A glutamate on a loop of desulfoferrodoxin from Clostridia stands out at this binding site, its charged side chain followed directly in the chain by a histidine and a cysteine. The binder is a 115-residue nanobody (VHH), numbered sequentially along its chain rather than by an antibody scheme. All structures here are predicted, and every binding outcome is computed from their interfaces, not measured.

Target sequence: MELKFYVCEHCGNMVEMVKSSGVPMMCCGQKMTEIIPGTVDAAREKHVPVYEVNGNAVLVRVGAVEHPMQDVHYIEWIALQTRQGVQRKALKPGEKPEASFALCEGDEVVAAYAYCNLHGLWKA

Starting nanobody: QVQLVESGGGLVQAGGSLRLSCAASGFILSAFTMAWYRQAPGKEREWVAAINKSGSSTKYADSVKGRFTISRDNAKNTVYLQMNSLKPEDTAVYYCYVFLYGAYWGQGTQVTVSA

Co-folded model of the target and the binder:
């Protein structure tokens, strides 16, 4: 199942839908809008996350070509979806565009997500 | 509804200056990083400048560093691009840009720099 992220286009609040009832989420008097991965025309090689699994360790990098990590243009967070759950790590300007995760016994990676403050959400 | 409206373009001689404005409405400008892009005839759209939410940090493409200045007035919901020492190579349509839940572009304003 794909992770779903919503944003208030008025104020910028961002949420992940942990459980959906089918009722729209509201913020600033209007419906929050889903952010669809891969819809912005930008360099895919710098935005689509890549990951490698070594035992129970997962390293996610963004992307095959390193994305900038500048105050005005950076990867804000990386999320890892596994069969057993979701992990998310926030990044700051100046850090490398990567994150390490641990898998529990019997778990496996389903997808990796990365969010760029200028170019939106990307999935691998 | 979200709108970005650029203005201030025109014809100017090389060495001259122009100030572009981007009037934003329908969202809280101070919650978002803003950018300018440009597209010259027959070329791909290219990034020009960006400014963080507060205006405390800016970044420029190498081709415009030292000549262009991006700024914002969050109280007026407006972003600016001051363009000095203009060159014929700066001739392009200039676009204001923000990412909300998708890419939002203004309609663009034409800048033409004559030799």
């Amino acid at each position: 199942m794909e992770l779903k992220f919503y944003v208030c286009e008025h104020c910028g609040n961002m949420v992940e839908m942990v459980k959906s009832s089918g009722v729209p989420m509201m913020c600033c008097g209007q419906k929050m809008t889903e952010i669809i991965p891969g819809t912005v025309d930008a360099a895919r090689e710098k935005h689509v996350p890549v990951y490698e699994v070594n035992g129970n360790a997962v390293l996610v990098r963004v992307g095959a070509v390193e994305h900038p990590m500048q105050d005005v243009h950076y990867i804000e967070w990386i999320a890892l979806q596994t069969r057993q759950g979701v992990q998310r790590k926030a990044l700051k300007p100046g850090e490398k565009p990567e994150a390490s995760f641990a898998l529990c016994e019997g778990d496996e990676v389903v997808a990796a997500y990365a969010y760029c403050n200028l170019h939106g959400l990307w999935k691998a | 509804q979200v709108q970005l409206v650029e203005s201030g373009g025109g014809l100017v001689q090389a060495g001259g200056s122009l100030r572009l404005s981007c009037a934003a409405s329908g969202f809280i400008l101070s919650a978002f990083t803003m950018a300018w892009y440009r597209q010259a005839p027959g070329k791909e759209r290219e990034w020009v400048a960006a400014i963080n939410k507060s205006g405390s940090s800016t970044k420029y493409a190498d081709s415009v560093k030292g000549r262009f200045t991006i700024s914002r007035d969050n109280a007026k919901n407006t972003v600016y691009l001051q363009m000095n020492s203009l060159k014929p190579e700066d001739t392009a349509v200039y676009y204001c840009y923000v990412f909300l839940y998708g890419a939002y572009w203004g309609q663009g304003t034409q800048v033409t720099v004559s030799a």

In the starting model, the nanobody's CDR1 lies along target residues His10 to Gly12, and its CDR2 meets target Gln70 to Val72. CDR3 reaches both the target's Glu9 and the stretch around its Leu118, where framework residue Tyr37 of the binder hydrogen-bonds to target His119.

## Mutant 1: position 57

Leucine in place of Ser57, in CDR2, is predicted to impair binding. Both side chains rest against the target's Asp71, but leucine has no hydroxyl and is probably a less suitable neighbor for a carboxylate. The starting design is retained.

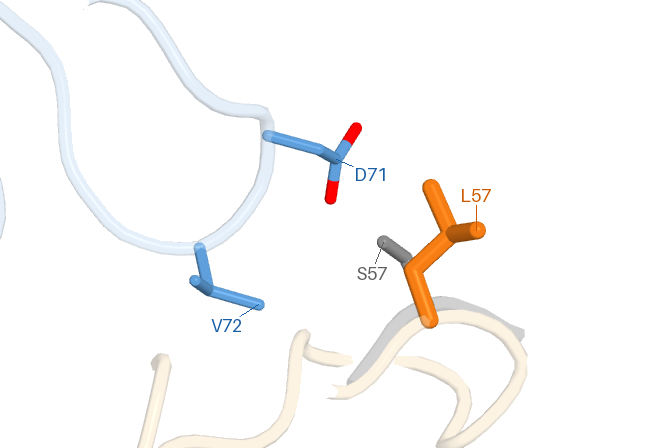
Leucine in place of Ser57 near target Asp71 and Val72, with the old side chain gray, the new one orange and target residues blue. Only one of the repeated predictions is pictured each time, with dashes for its possible hydrogen bonds; some don't hold up in repeat predictions, and the text doesn't count them.

## Mutant 2: positions 32 and 97

Prolines in place of Phe32 (CDR1) and Tyr97 (CDR3) are expected to hurt severely. Phe32 normally lies against target Cys11 and Gly12, while Tyr97 contacts target Leu118 and hydrogen-bonds to its backbone. The mutant cannot be placed on the target with confidence, so its contacts are unknown. Losing the rings or constraining the backbone could be responsible, and neither proline is kept.

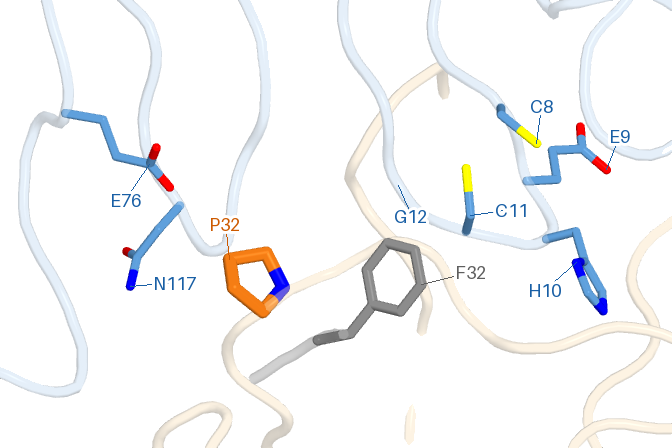
Proline in place of Phe32, with target Cys8 to Gly12, Glu76 and Asn117.

## Mutant 3: position 27

With serine in place of Phe27, in CDR1, the nanobody is a much poorer predicted binder. Serine gains a hydrogen bond to the backbone of target Glu9 but gives up the phenyl ring's contact with target His10. That packing appears to be worth more than the new bond, and Phe27 stays.

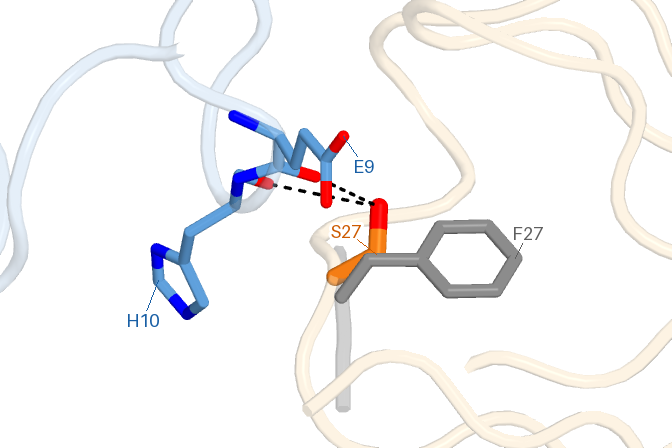
Serine in place of Phe27, beside target Glu9 and His10.

## Mutant 4: positions 32 and 97

Arginine in place of Phe32, with leucine in place of Tyr97, is computed to be unfavorable. Arginine only grazes target Gly12, and leucine makes no lasting contact with the target. The binder's Tyr37 loses its bond to His119 and its Phe99 leaves Ile35 and Tyr115, although its Tyr101 gains target Val7. Either substitution could have loosened the interface, and both are dropped.

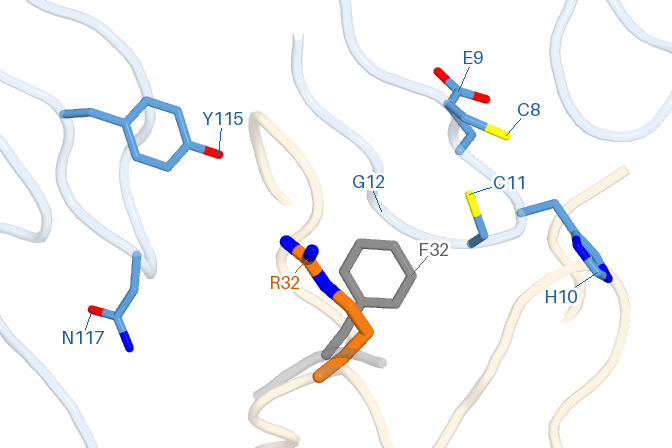
Arginine in place of Phe32, with target Cys8 to Gly12, Tyr115 and Asn117.

## Mutant 5: positions 52 and 99

Threonine in place of Asn52 (CDR2), with methionine in place of Phe99 (CDR3), is predicted to improve binding. Threonine settles against target Asp71 and Val72, which asparagine only brushed. Methionine keeps the ring's contacts with target Val40 and Leu118 to Gly120, while trading Ile35 and Tyr115 for Asn117. The binder's Ser57 gains a hydrogen bond to Asp71, and its Thr33 loses one to Asn117. Closer CDR2 packing or the flexibility of methionine may explain the gain. The pair is carried forward as the best design so far.

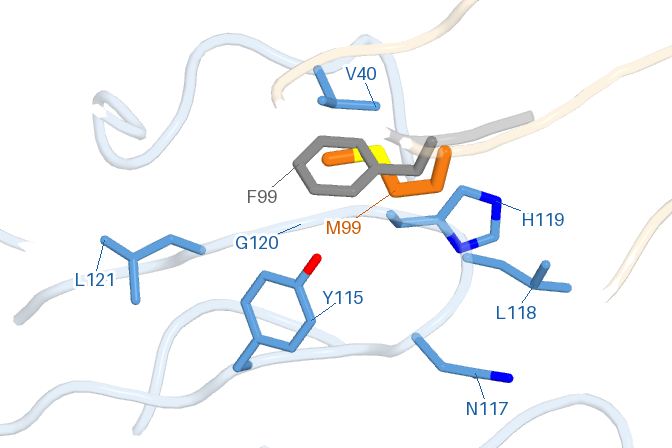
Methionine in place of Phe99, among target Val40, Tyr115 and Asn117 to Leu121.

## Mutant 6: positions 27 and 97

Leucine in place of Phe27, with arginine in place of Tyr97, is predicted to be highly damaging. Leucine still meets target His10, but arginine finds no stable partner. Despite some new packing elsewhere, the binder's Tyr37 loses its bond to His119 and its Met99 leaves Val40 and Asn117. These losses point toward position 97, although the leucine cannot be cleared. Neither is retained.

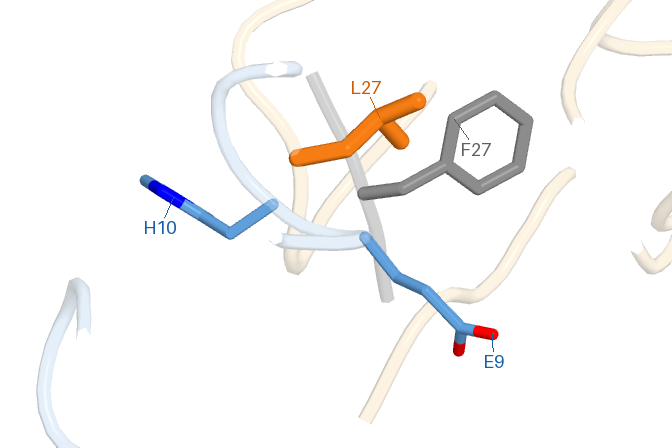
Leucine in place of Phe27, beside target Glu9 and His10.

## Mutant 7: position 50

Glycine in place of Ala50, in CDR2, is predicted to be tolerated, with little change either way. Removing the methyl group leaves only a faint contact with target Val72, suggesting that this packing contributes little. The best design so far keeps alanine.

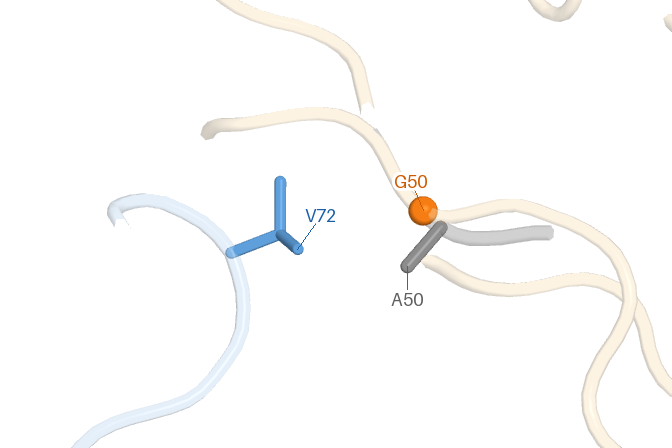
Glycine in place of Ala50, next to target Val72.

## Mutant 8: position 104

Lysine in place of Tyr104, in CDR3, is expected to help. Tyrosine hydrogen-bonds to target Glu9, whereas lysine makes no persistent target contact. Meanwhile the binder's Lys59 exchanges its packing on Val72 for a hydrogen bond to Gln70. A positive charge near Glu9 may be useful at a distance, but the contacts do not clearly explain the gain. Lys104 joins the best design so far.

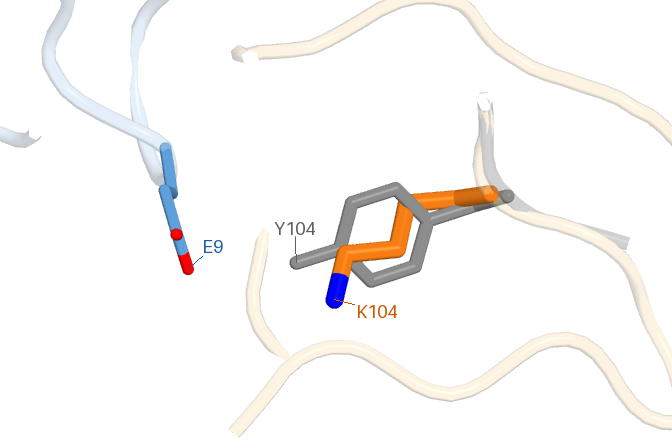
Lysine in place of Tyr104, with target Glu9.

## Mutant 9: positions 32 and 101

Glutamate in place of Phe32, with valine in place of Tyr101 (CDR3), gives a poorer predicted binder. Glutamate scarcely reaches target Cys11 and Gly12, while valine keeps tyrosine's contacts with target Glu9 and Thr33 and adds Val7. The binder's Lys104 forms a salt bridge with Glu9, and its Lys59 loses the bond to Gln70. Lost ring packing at position 32 is a plausible cause, though not an isolated one. The mutant is set aside.

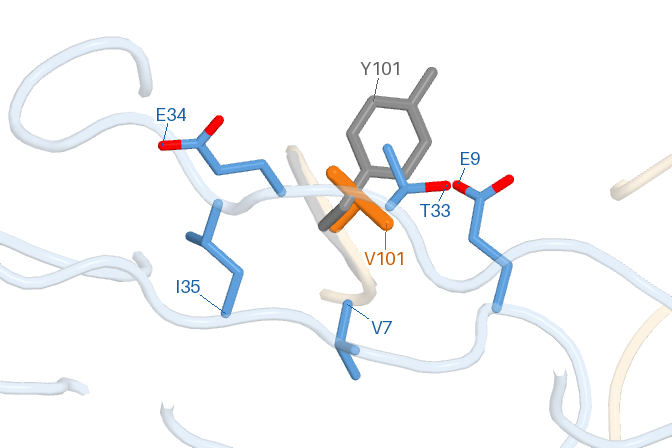
Valine in place of Tyr101, with target Val7, Glu9 and Thr33 to Ile35.

## Mutant 10: position 100

Phenylalanine in place of Leu100, in CDR3, is predicted to impair binding sharply. In the best design so far, leucine only skims target Val7, Glu9 and Tyr115. The ring presses against Glu9, while the binder's Tyr101 shifts from Glu9 to Ile35 and Ile36 and its Lys59 loses the bond to Gln70. The extra bulk seems to displace its neighbor, and leucine stays.

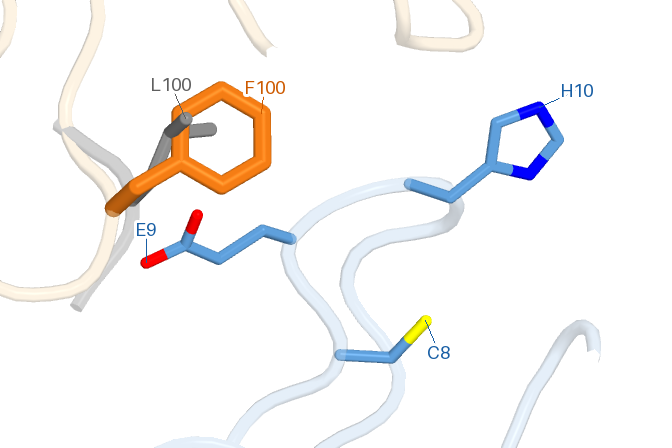
Phenylalanine in place of Leu100, near target Cys8, Glu9 and His10.

## Mutant 11: position 31

Methionine in place of Ala31, in CDR1, is computed to be about neutral. The longer side chain lies against target Cys11, which alanine hardly reaches, but the added contact brings no evident benefit. It is not carried forward.

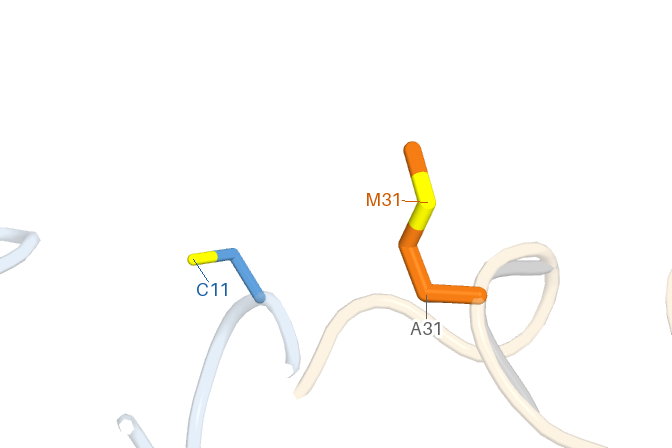
Methionine in place of Ala31, next to target Cys11.

## Mutant 12: positions 58 and 59

Glycine in place of Thr58 and leucine in place of Lys59, both in CDR2, are together expected to hurt. Position 58 stays marginal to target Val72. Leucine contacts target Gln70 and Val72 but cannot reproduce lysine's hydrogen bond to Gln70, and the binder's Ser57 slips off Asp71. The lost polar contact or a looser backbone may be the cause. Both substitutions are dropped.

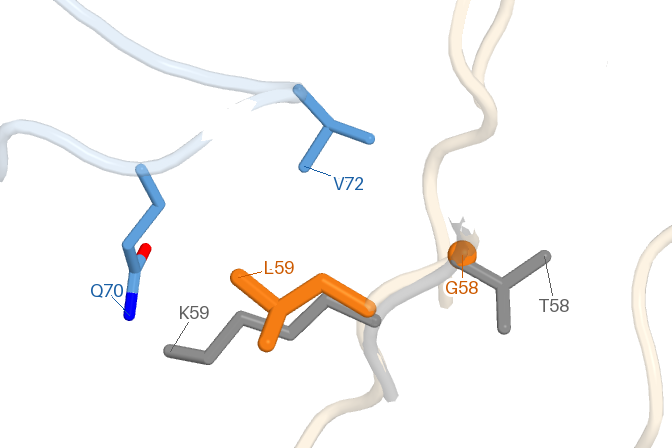
Leucine in place of Lys59 and glycine in place of Thr58, with target Gln70 and Val72.

## Mutant 13: position 97

Asparagine in place of Tyr97 is computed to be strongly unfavorable. Both the packing on target Leu118 and the bond to its backbone disappear. Amid other shifts, the binder's Met99 loses Asn117 and Gly120, and its Lys59 loses the bond to Gln70. This single substitution isolates the tyrosine's value, which probably comes from a ring that both packs and positions a hydroxyl. Tyr97 remains.

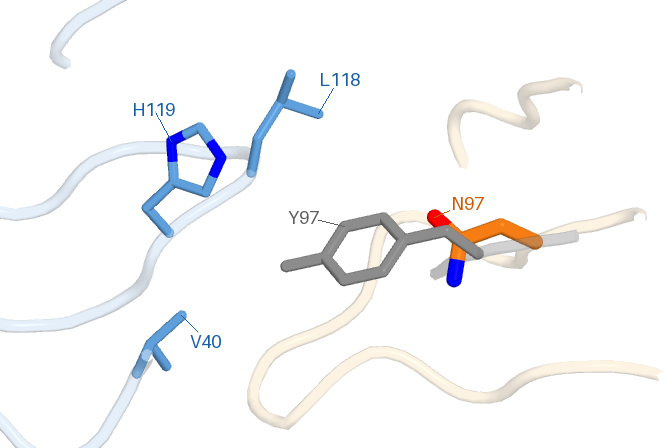
Asparagine in place of Tyr97, with target Val40, Leu118 and His119.

## Mutant 14: positions 32 and 99

Tryptophan in place of Phe32, with phenylalanine in place of Met99, makes a far poorer predicted binder. Tryptophan keeps target Gly12 but exchanges Cys11 for Glu9, and phenylalanine contacts target Tyr115 instead of Asn117. The larger ring may fit badly at position 32, and the return to phenylalanine undoes part of mutant 5, so the loss cannot be assigned to one position. Neither is kept.

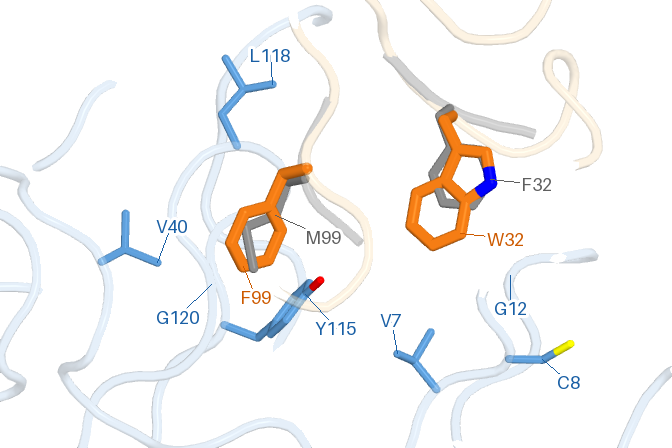
Phenylalanine in place of Met99 and tryptophan in place of Phe32, with target Val7, Cys8, Gly12, Val40, Tyr115, Leu118 and Gly120.

## Mutant 15: positions 52 and 101

Leucine in place of Thr52, with histidine in place of Tyr101, is predicted to be very damaging. Leucine still contacts target Asp71 and Val72, though the binder's Ser57 loses Asp71. Histidine stays against target Glu9 and Thr33 and adds backbone and side-chain hydrogen bonds to Glu9. Crowding in CDR2 is possible, but the contacts do not account for so large a loss. The best design so far is unchanged.

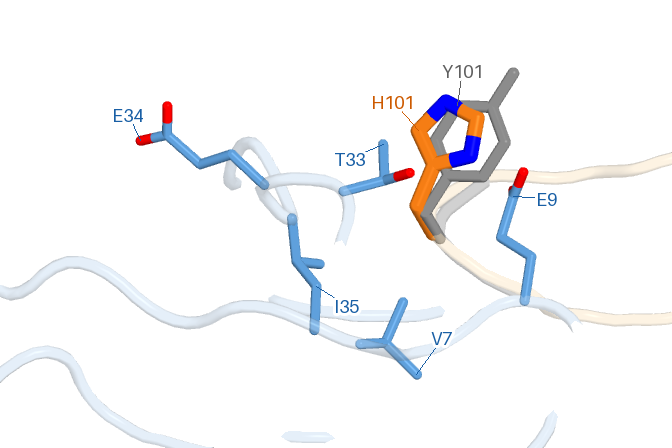
Histidine in place of Tyr101, with target Val7, Glu9 and Thr33 to Ile35.

## Mutant 16: position 100

Arginine in place of Leu100 is expected to hurt considerably. Despite its opposite charge, it only grazes target Glu9. The binder's Tyr101 again moves from Glu9 to Ile35, and its Met99 loses Asn117. As with phenylalanine, a larger side chain here appears to disturb CDR3, and leucine is retained.

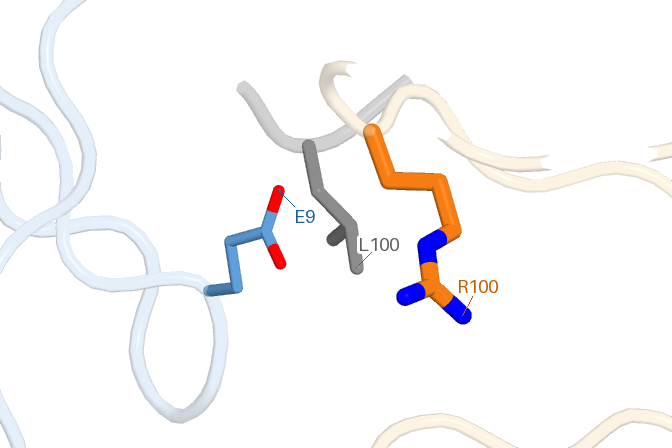
Arginine in place of Leu100, near target Glu9.

## Mutant 17: position 101

Serine in place of Tyr101 is predicted to be advantageous. It preserves the contacts with target Glu9 and Thr33 and hydrogen-bonds to Glu9 through both backbone and side chain, while the binder's Leu100 closes in on Glu9. A small hydroxyl-bearing residue plausibly suits this carboxylate. Histidine forms similar bonds in mutant 15, so its bulk or the accompanying leucine may have outweighed them there. Ser101 enters the best design so far.

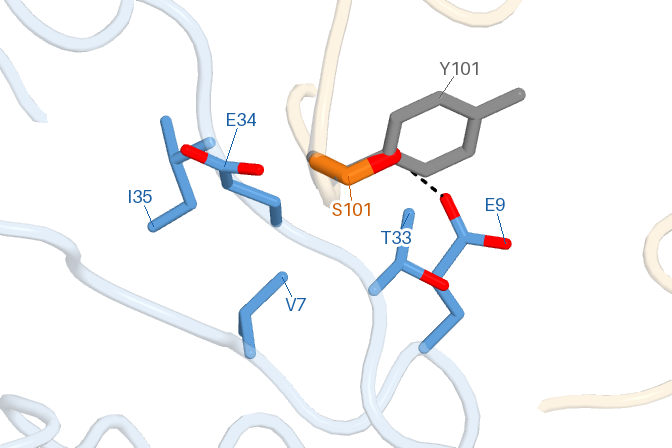
Serine in place of Tyr101, with target Val7, Glu9 and Thr33 to Ile35.

## Mutant 18: position 33

Asparagine in place of the binder's Thr33, in CDR1, is predicted to impair binding greatly. Threonine sits against target Val72 and Leu118, whereas asparagine lies by target Glu9 and His10 and hydrogen-bonds to the Glu9 backbone. The binder's Met99 also loses Asn117. Such different partners suggest a shifted pose, perhaps because threonine's methyl group no longer meets the nonpolar pair. Threonine stays.

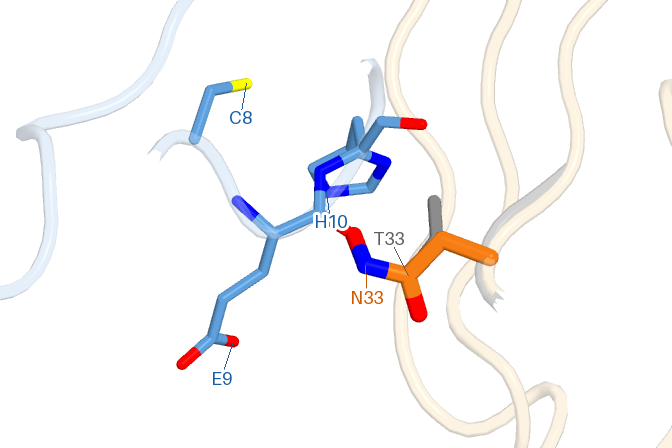
Asparagine in place of the binder's Thr33, with target Cys8, Glu9 and His10, and the old binder laid onto the new pose.

## The resulting design

The best design overall is mutant 17, which carries Thr52, Met99, Ser101 and Lys104. It is a far better predicted binder than the starting nanobody, and its interface is modelled with confidence.

Final nanobody: QVQLVESGGGLVQAGGSLRLSCAASGFILSAFTMAWYRQAPGKEREWVAAITKSGSSTKYADSVKGRFTISRDNAKNTVYLQMNSLKPEDTAVYYCYVMLSGAKWGQGTQVTVSA

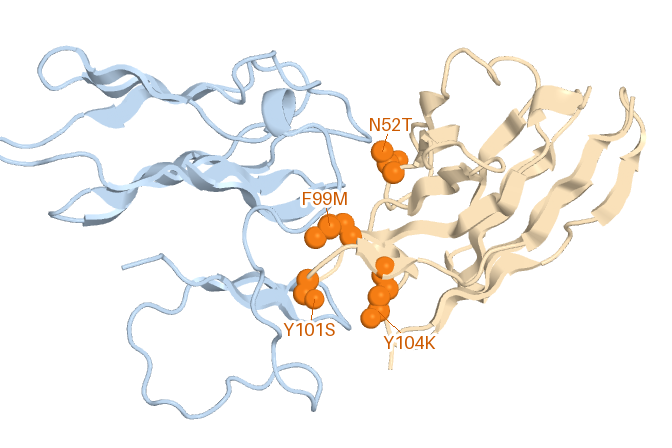
The whole final complex, with the target pale blue, the binder pale orange and side chains that differ from the start as orange spheres.

## What the target wants

Around target Leu118, the predictions favor tyrosine at binder position 97 and threonine at 33, each supported by a single substitution. Methionine suits position 99, although it was introduced together with Thr52. Along target His10 to Gly12, they favor phenylalanine at 27 and probably at 32, which was only changed in pairs. The binder's Ile28 and Tyr37 retain their hydrogen bonds to His10 and His119 but were never varied.

Near target Glu9, the preferred arrangement is a small hydrogen-bonding serine at 101, leucine at 100 and lysine at 104. Facing target Gln70 to Val72, polar residues fare best among those tried: serine at 57 and, less certainly, threonine at 52 and lysine at 59. Positions 31 and 50 show some latitude.

The predictions disfavor larger side chains at 100, leucine beside target Asp71, and trading the packing at 27 or 33 for a hydrogen bond to the Glu9 backbone. New contacts are expected to help mainly when the existing packing stays in place.